Side-chain edits in a minibinder against Lachancea KLTH0H08756p

A tryptophan on a short helix stands out at the binding site of the Lachancea protein KLTH0H08756p, where it lies beside loops rich in aspartate. An 88-residue minibinder against this site was edited stepwise, with each mutant made from, and compared with, the best design so far (the incumbent). All structures and binding outcomes described here were computed, and none was measured.

Target sequence: MTKLRCPFAGCDSCIVSAEEGRKVVLPAEVYDKLRLALPSNQAPRSGEFSVFEDIWDFDNIGVSRQVPTEIEAAAENAQELRFTWKERPYTLGKLQKYLICADCDRGPLGIVCEILDAEGARETVNLLSLASVLA

Starting binder sequence: NVTERHMEVARRLLGLSPEQVAEMRRILVDQLEGFGVEISEELLLELFEELAREGPPKGSMREFRRWFRRELFQFLKRNPGRLRYVNQ

The starting binder met the target mainly through its second and fourth helices. Its Phe35, Phe73, Leu76, Lys77, Leu83 and Tyr85 surrounded the target's Trp56, while its Arg66, Arg69 and Arg70 formed salt bridges with an acidic patch made of target Asp103 and Asp105.

The first edit, F35D, replaced a phenylalanine in the binder's second helix that rested against target Ile55, Trp56 and Val63. The mutant was a far poorer predicted binder, and the starting design remained the incumbent. No reliable bound arrangement emerged, probably because a carboxylate is costly to bury among hydrophobic side chains and covers much less of them than a ring.

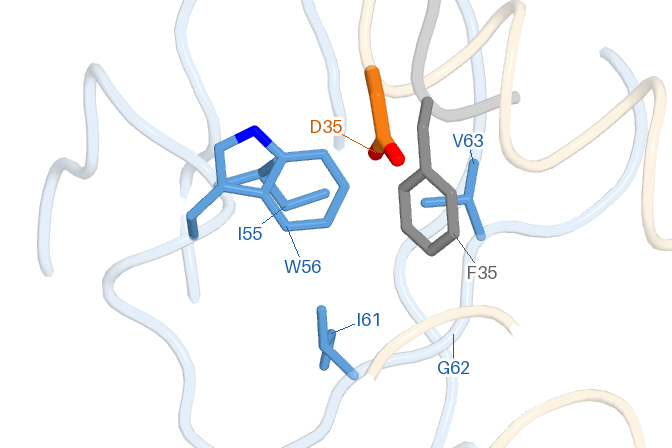
The F35D edit (old side chain gray, new one orange) beside target Ile55, Trp56, Ile61, Gly62 and Val63 (blue). Dashes in these pictures mark polar contacts in a single prediction; the text goes by what most predictions agree on, which may be fewer bonds.

D30E+Q31F altered the same helix, where Asp30 had no stable partner and Gln31 hydrogen-bonded to the backbone of target Val63. This mutant was a better predicted binder and became the incumbent. Glu30 lay against target Arg65, though near the like charge of target Asp105, and Phe31 grazed target Ala102. Elsewhere, binder Glu33 gained a backbone hydrogen bond to target Lys97, binder Arg66 a salt bridge with target Asp12, and binder Arg69 contact with target Asp103. The benefit may have come from better overall seating, and cannot be assigned to either edit alone.

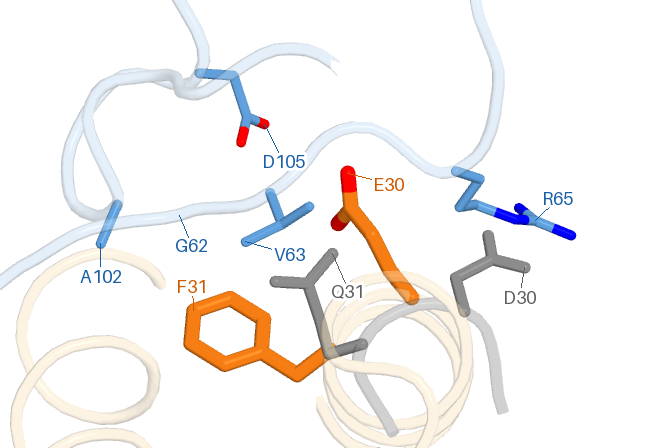
D30E+Q31F with target Gly62, Val63, Arg65, Ala102 and Asp105.

In the fourth helix, K77F exchanged a lysine that lay along target Trp56 and hydrogen-bonded to the target backbone at Trp56 and Phe58. The result was a much poorer predicted binder, which could not be placed on the target with confidence. Lysine offers a hydrocarbon stem and an amino group suited to backbone carbonyls, and a phenyl ring presumably had no substitute for the latter.

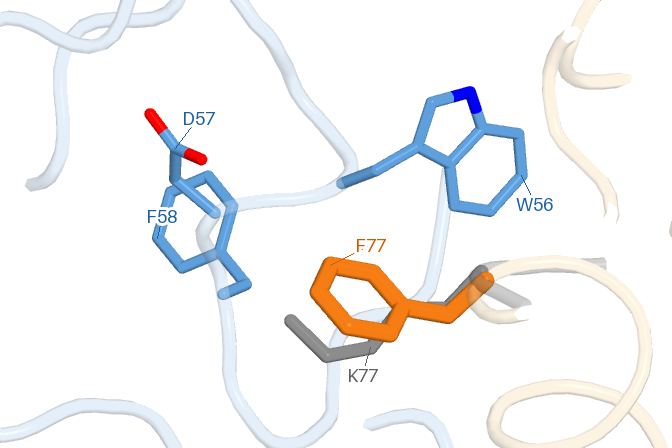
K77F, laid onto the earlier design's pose, with target Trp56, Asp57 and Phe58.

F35L+G36S changed Phe35, which in the incumbent covered target Ile55, Trp56, Ile61 and Val63, and the adjoining loop glycine, which brushed target Lys97. Together the edits gave a far poorer predicted binder. Leu35 reached only target Trp56 and Val63, and Ser36 stayed marginal. The backbone hydrogen bonds from binder Glu33 and Gly34 to target Lys97 were among the other losses. Leucine may have underfilled the patch, or serine may have disturbed a turn that suited glycine.

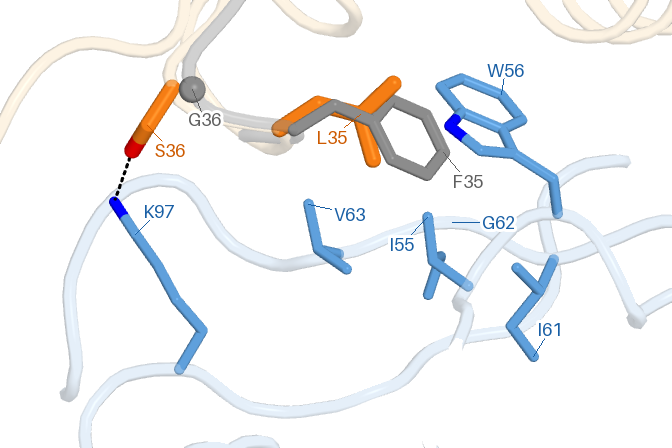
F35L+G36S with target Ile55, Trp56, Ile61, Gly62, Val63 and Lys97.

F31Q+Q74H restored glutamine in place of Phe31, then in light contact with target Ala102, and replaced a fourth-helix glutamine that hydrogen-bonded to the backbone of target Asp59. As a predicted binder, this mutant was far poorer than the incumbent. His74 kept that bond and Gln31 regained its own to target Val63, but binder Glu33 lost its packing against target Arg65 and its bond to target Lys97. Hydrogen bonds at the edited positions were thus a weak guide to the outcome, for which either edit could have been responsible.

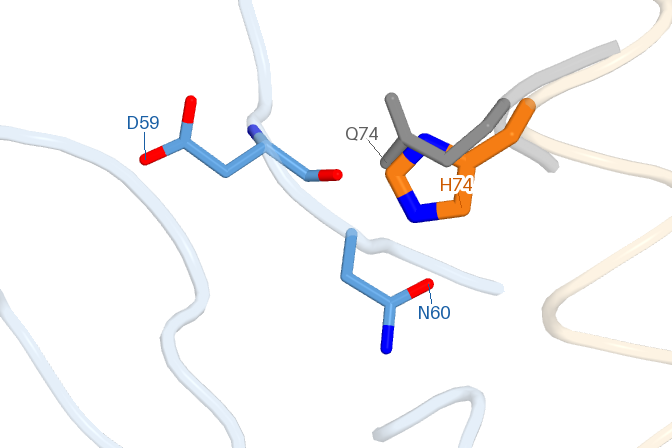
The Q74H edit beside target Asp59 and Asn60.

R70K+F73M also involved the fourth helix. Arg70 had formed salt bridges with target Asp12 and Asp103, and Phe73 had nestled against target Trp56, Phe58, Asp59, Asn60 and Ile61. The pair produced a much poorer predicted binder, with no dependable pose. Although charge and hydrophobic character were preserved, the site may have needed the broad guanidinium group, the flat ring, or both.

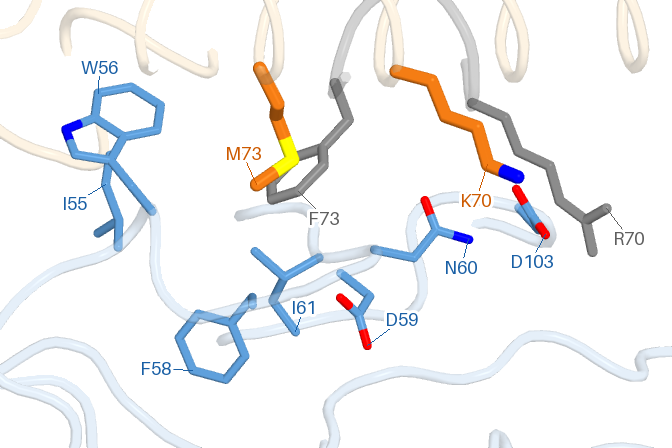
R70K+F73M with target Ile55, Trp56, Phe58 through Ile61, and Asp103.

In F31V+R66Y, the edits fell on the ring that skimmed target Ala102 and on a fourth-helix arginine paired with target Asp12 and Asp103. This was a poorer predicted binder and was not retained. Val31 found no lasting contact, while Tyr66 leaned on target Cys11, Asp103 and Cys104. Giving up a positive charge beside acidic residues was a plausible cost, although the valine may also have contributed.

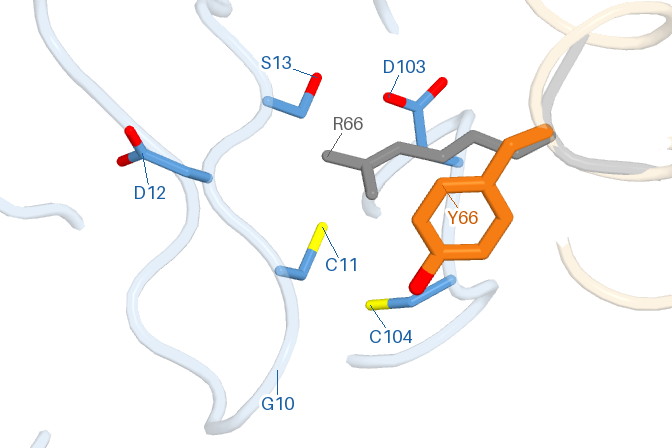
R66Y among target Gly10, Cys11, Asp12, Ser13, Asp103 and Cys104.

Y85R replaced a tyrosine in the binder's C-terminal loop that hydrogen-bonded to target Trp56. It yielded a far poorer predicted binder. Arg85 did not settle on the target, and binder Glu33, Gly34 and Arg66 each lost an interaction. The long, flexible cation apparently could not stand in for a phenol held beside the tryptophan.

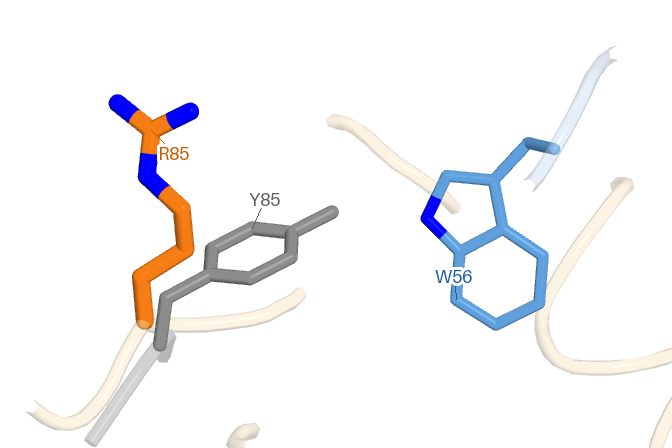
Y85R next to target Trp56.

In the same loop, L83A shortened a leucine that sat against target Trp56. The mutant proved a poorer predicted binder. Ala83 still touched the tryptophan, but the binder shifted, bringing its Phe31 onto target Ile55 and Trp56 and costing its Glu33 contacts with target Arg65 and Lys97. The penalty may have reflected this repositioning more than any local loss.

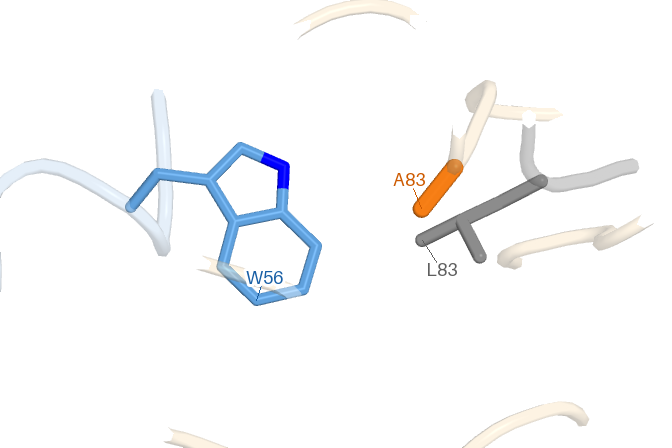
L83A next to target Trp56.

The single edit F73L addressed the ring that spanned target Trp56 and the target loop from Phe58 to Ile61. A far poorer predicted binder resulted. Leu73 retained only target Asn60, and contacts with target Lys97, Asp12 and Asp103 were lost elsewhere. Hydrophobicity alone therefore seemed insufficient here, perhaps because a branched side chain cannot lie along the loop as a flat ring does.

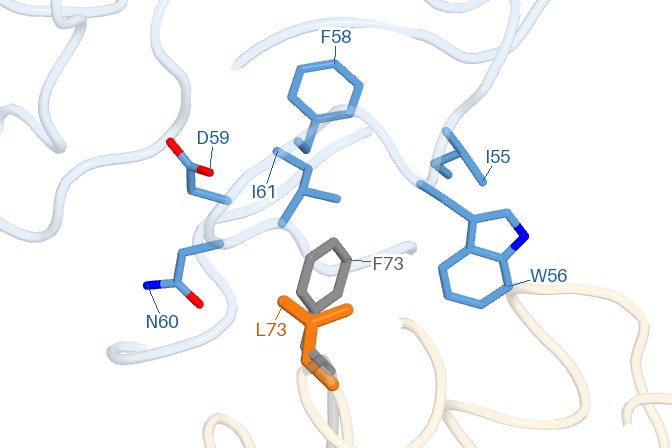
F73L with target Ile55, Trp56, Phe58, Asp59, Asn60 and Ile61.

Y85F removed just the hydroxyl from the binder tyrosine that hydrogen-bonded to target Trp56. The change made the design a much poorer predicted binder. Phe85 made only glancing contact with the tryptophan, binder Arg66 lost its salt bridge to target Asp12, and the packing of binder Arg69 moved from target Asp103 to Asp105. Taken with Y85R, this suggested that the position depended on a precisely placed hydroxyl.

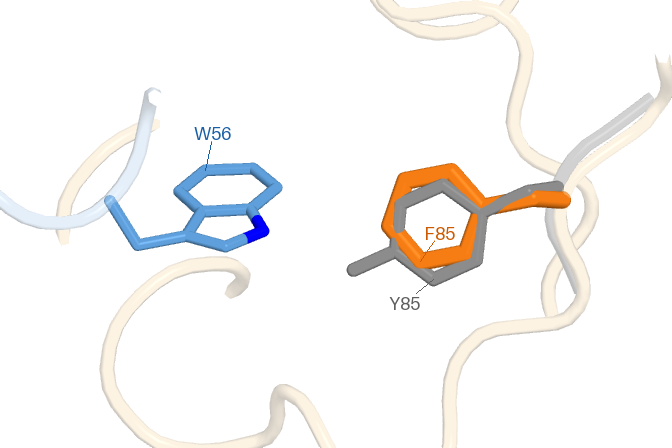
Y85F beside target Trp56.

F35A+Q88S trimmed the ring covering target Ile55, Trp56, Ile61 and Val63, and replaced the binder's terminal glutamine, which lightly touched target Gln96 and Lys97. Relative to the incumbent, it was a far poorer predicted binder. Ala35 met only target Ile55, and Ser88 had no persistent partner. The pose changed, with binder Phe31 moving onto target Trp56 and the backbone bonds to target Lys97 breaking. Loss of the ring was the likelier cause, though the edits were not separated.

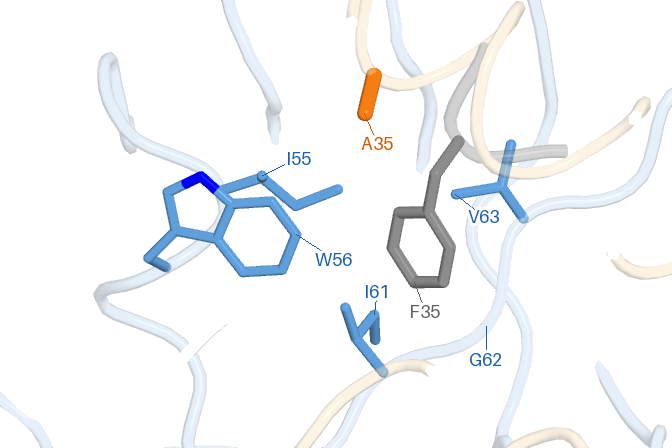
F35A with target Ile55, Trp56, Ile61, Gly62 and Val63.

F73T put threonine in place of the fourth-helix ring that lay across target Trp56 and the loop following it. This mutant was a much poorer predicted binder, and its position on the target was uncertain. Threonine was probably too short to span that surface, and its β-branched side chain is also ill suited to a helix.

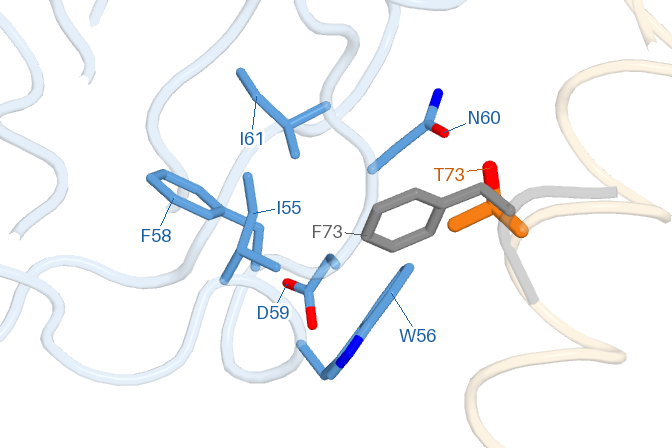
F73T, laid onto the earlier design's pose, with target Ile55, Trp56 and Phe58 through Ile61.

P80S changed a binder loop proline that was only just in contact with target Trp56. The mutant was a better predicted binder and took over as the incumbent, now carrying D30E+Q31F+P80S. Ser80 settled against the tryptophan, while binder Leu83 ceased to do so. Removing proline's backbone constraint may have let the loop fit the indole ring differently.

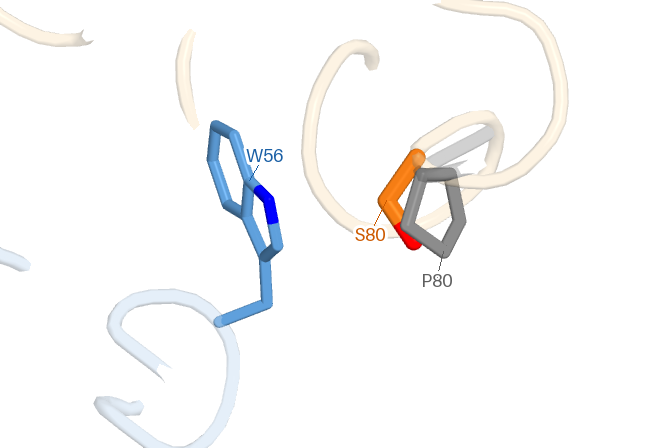
P80S beside target Trp56.

On this background, F35I substituted isoleucine for the phenylalanine resting on target Ile55, Trp56, Ile61 and Val63. The outcome was a far poorer predicted binder. Ile35 kept only target Ile55 and Trp56, and the binder moved so that its Phe31 met target Trp56 and Val63 and its own Arg65 paired with target Asp105. The backbone bonds to target Lys97 disappeared, as did the salt bridge from binder Arg66 to target Asp103. In line with the other edits at this position, the ring's size and shape appeared necessary to seat the second helix.

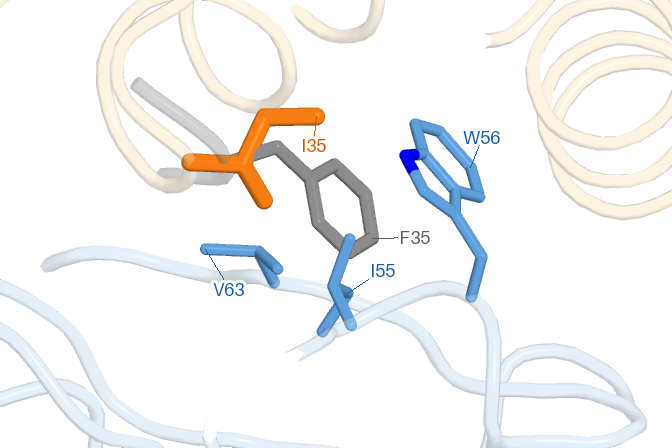
F35I, with the old binder laid onto the new pose, near target Ile55, Trp56 and Val63.

E30R reversed the charge of a second-helix glutamate that, in the current incumbent, had no consistent contact with the target. It gave a better predicted binder and was carried forward. Arg30 lay against target Asp105 and formed a salt bridge with it. This added pairing with the acidic patch seemingly outweighed any repulsion from the nearby target Arg65.

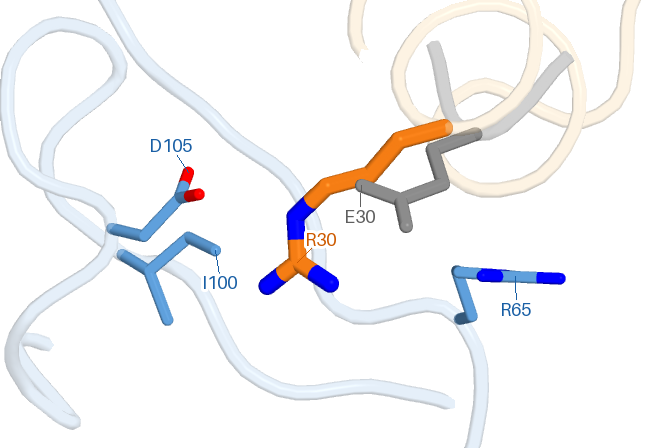
E30R with target Arg65, Ile100 and Asp105.

R69K exchanged a fourth-helix arginine that hydrogen-bonded to the backbone of target Ala102, rested on target Asp103 and paired with target Asp105. The mutant was a comparable predicted binder, and the incumbent was kept. Lys69 preserved the packing and the salt bridge, and bonded to the backbone of target Asp103 instead, suggesting that either long cationic side chain could serve.

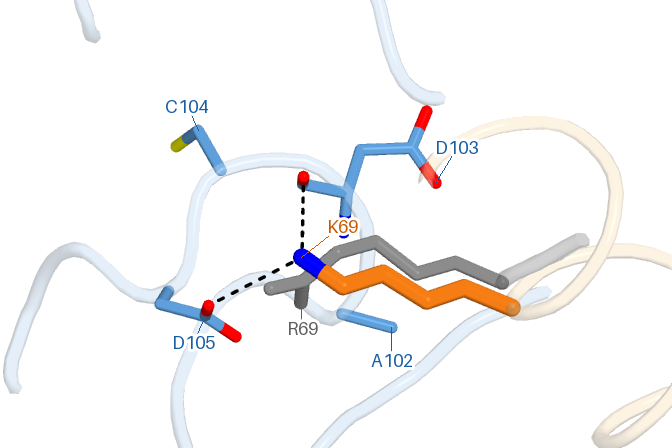
R69K with target Ala102, Asp103, Cys104 and Asp105.

The best design overall differed from the start by D30R+Q31F+P80S. It was a far better predicted binder than the starting design, and its interface was modelled with confidence.

Final binder sequence: NVTERHMEVARRLLGLSPEQVAEMRRILVRFLEGFGVEISEELLLELFEELAREGPPKGSMREFRRWFRRELFQFLKRNSGRLRYVNQ

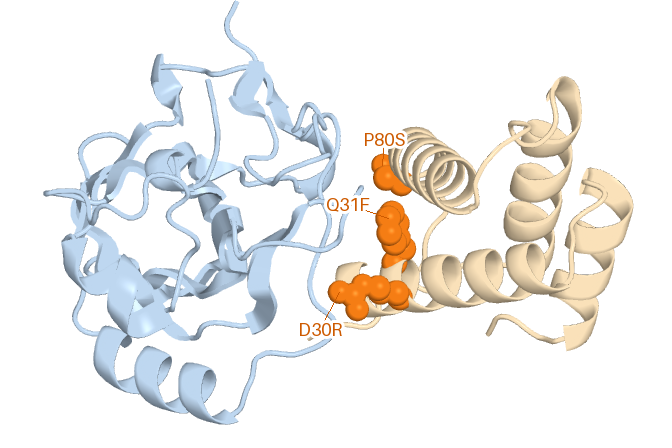
The whole final complex, with the target pale blue, the binder pale orange and the side chains that differ from the start as orange spheres.

Taken together, the predictions favored a binder that enclosed target Trp56 with both aromatic and polar groups. Phenylalanine was preferred at binder position 35, over the hydrophobic patch that includes target Ile55, Ile61 and Val63, and at position 73, along the target loop from Phe58 to Ile61. Binder Lys77 supplied a donor for the target backbone, and binder Tyr85 a hydroxyl for the tryptophan. In the binder's neighboring loop, serine was favored over proline at position 80, and leucine over alanine at position 83, although the latter comparison preceded P80S.

Opposite target Asp103 and Asp105, the predictions favored positive charge, provided by binder arginines at positions 30, 66, 69 and 70, with lysine an acceptable alternative at 69. The evidence for binder Arg66, Arg70 and Phe31 was less direct, since each was edited only alongside another residue. The changes to avoid, on these predictions, were smaller aliphatic or polar replacements for binder Phe35 or Phe73, removal of the hydrogen-bonding groups of binder Lys77 or Tyr85, and edits that broke the second helix's backbone bonds to target Lys97.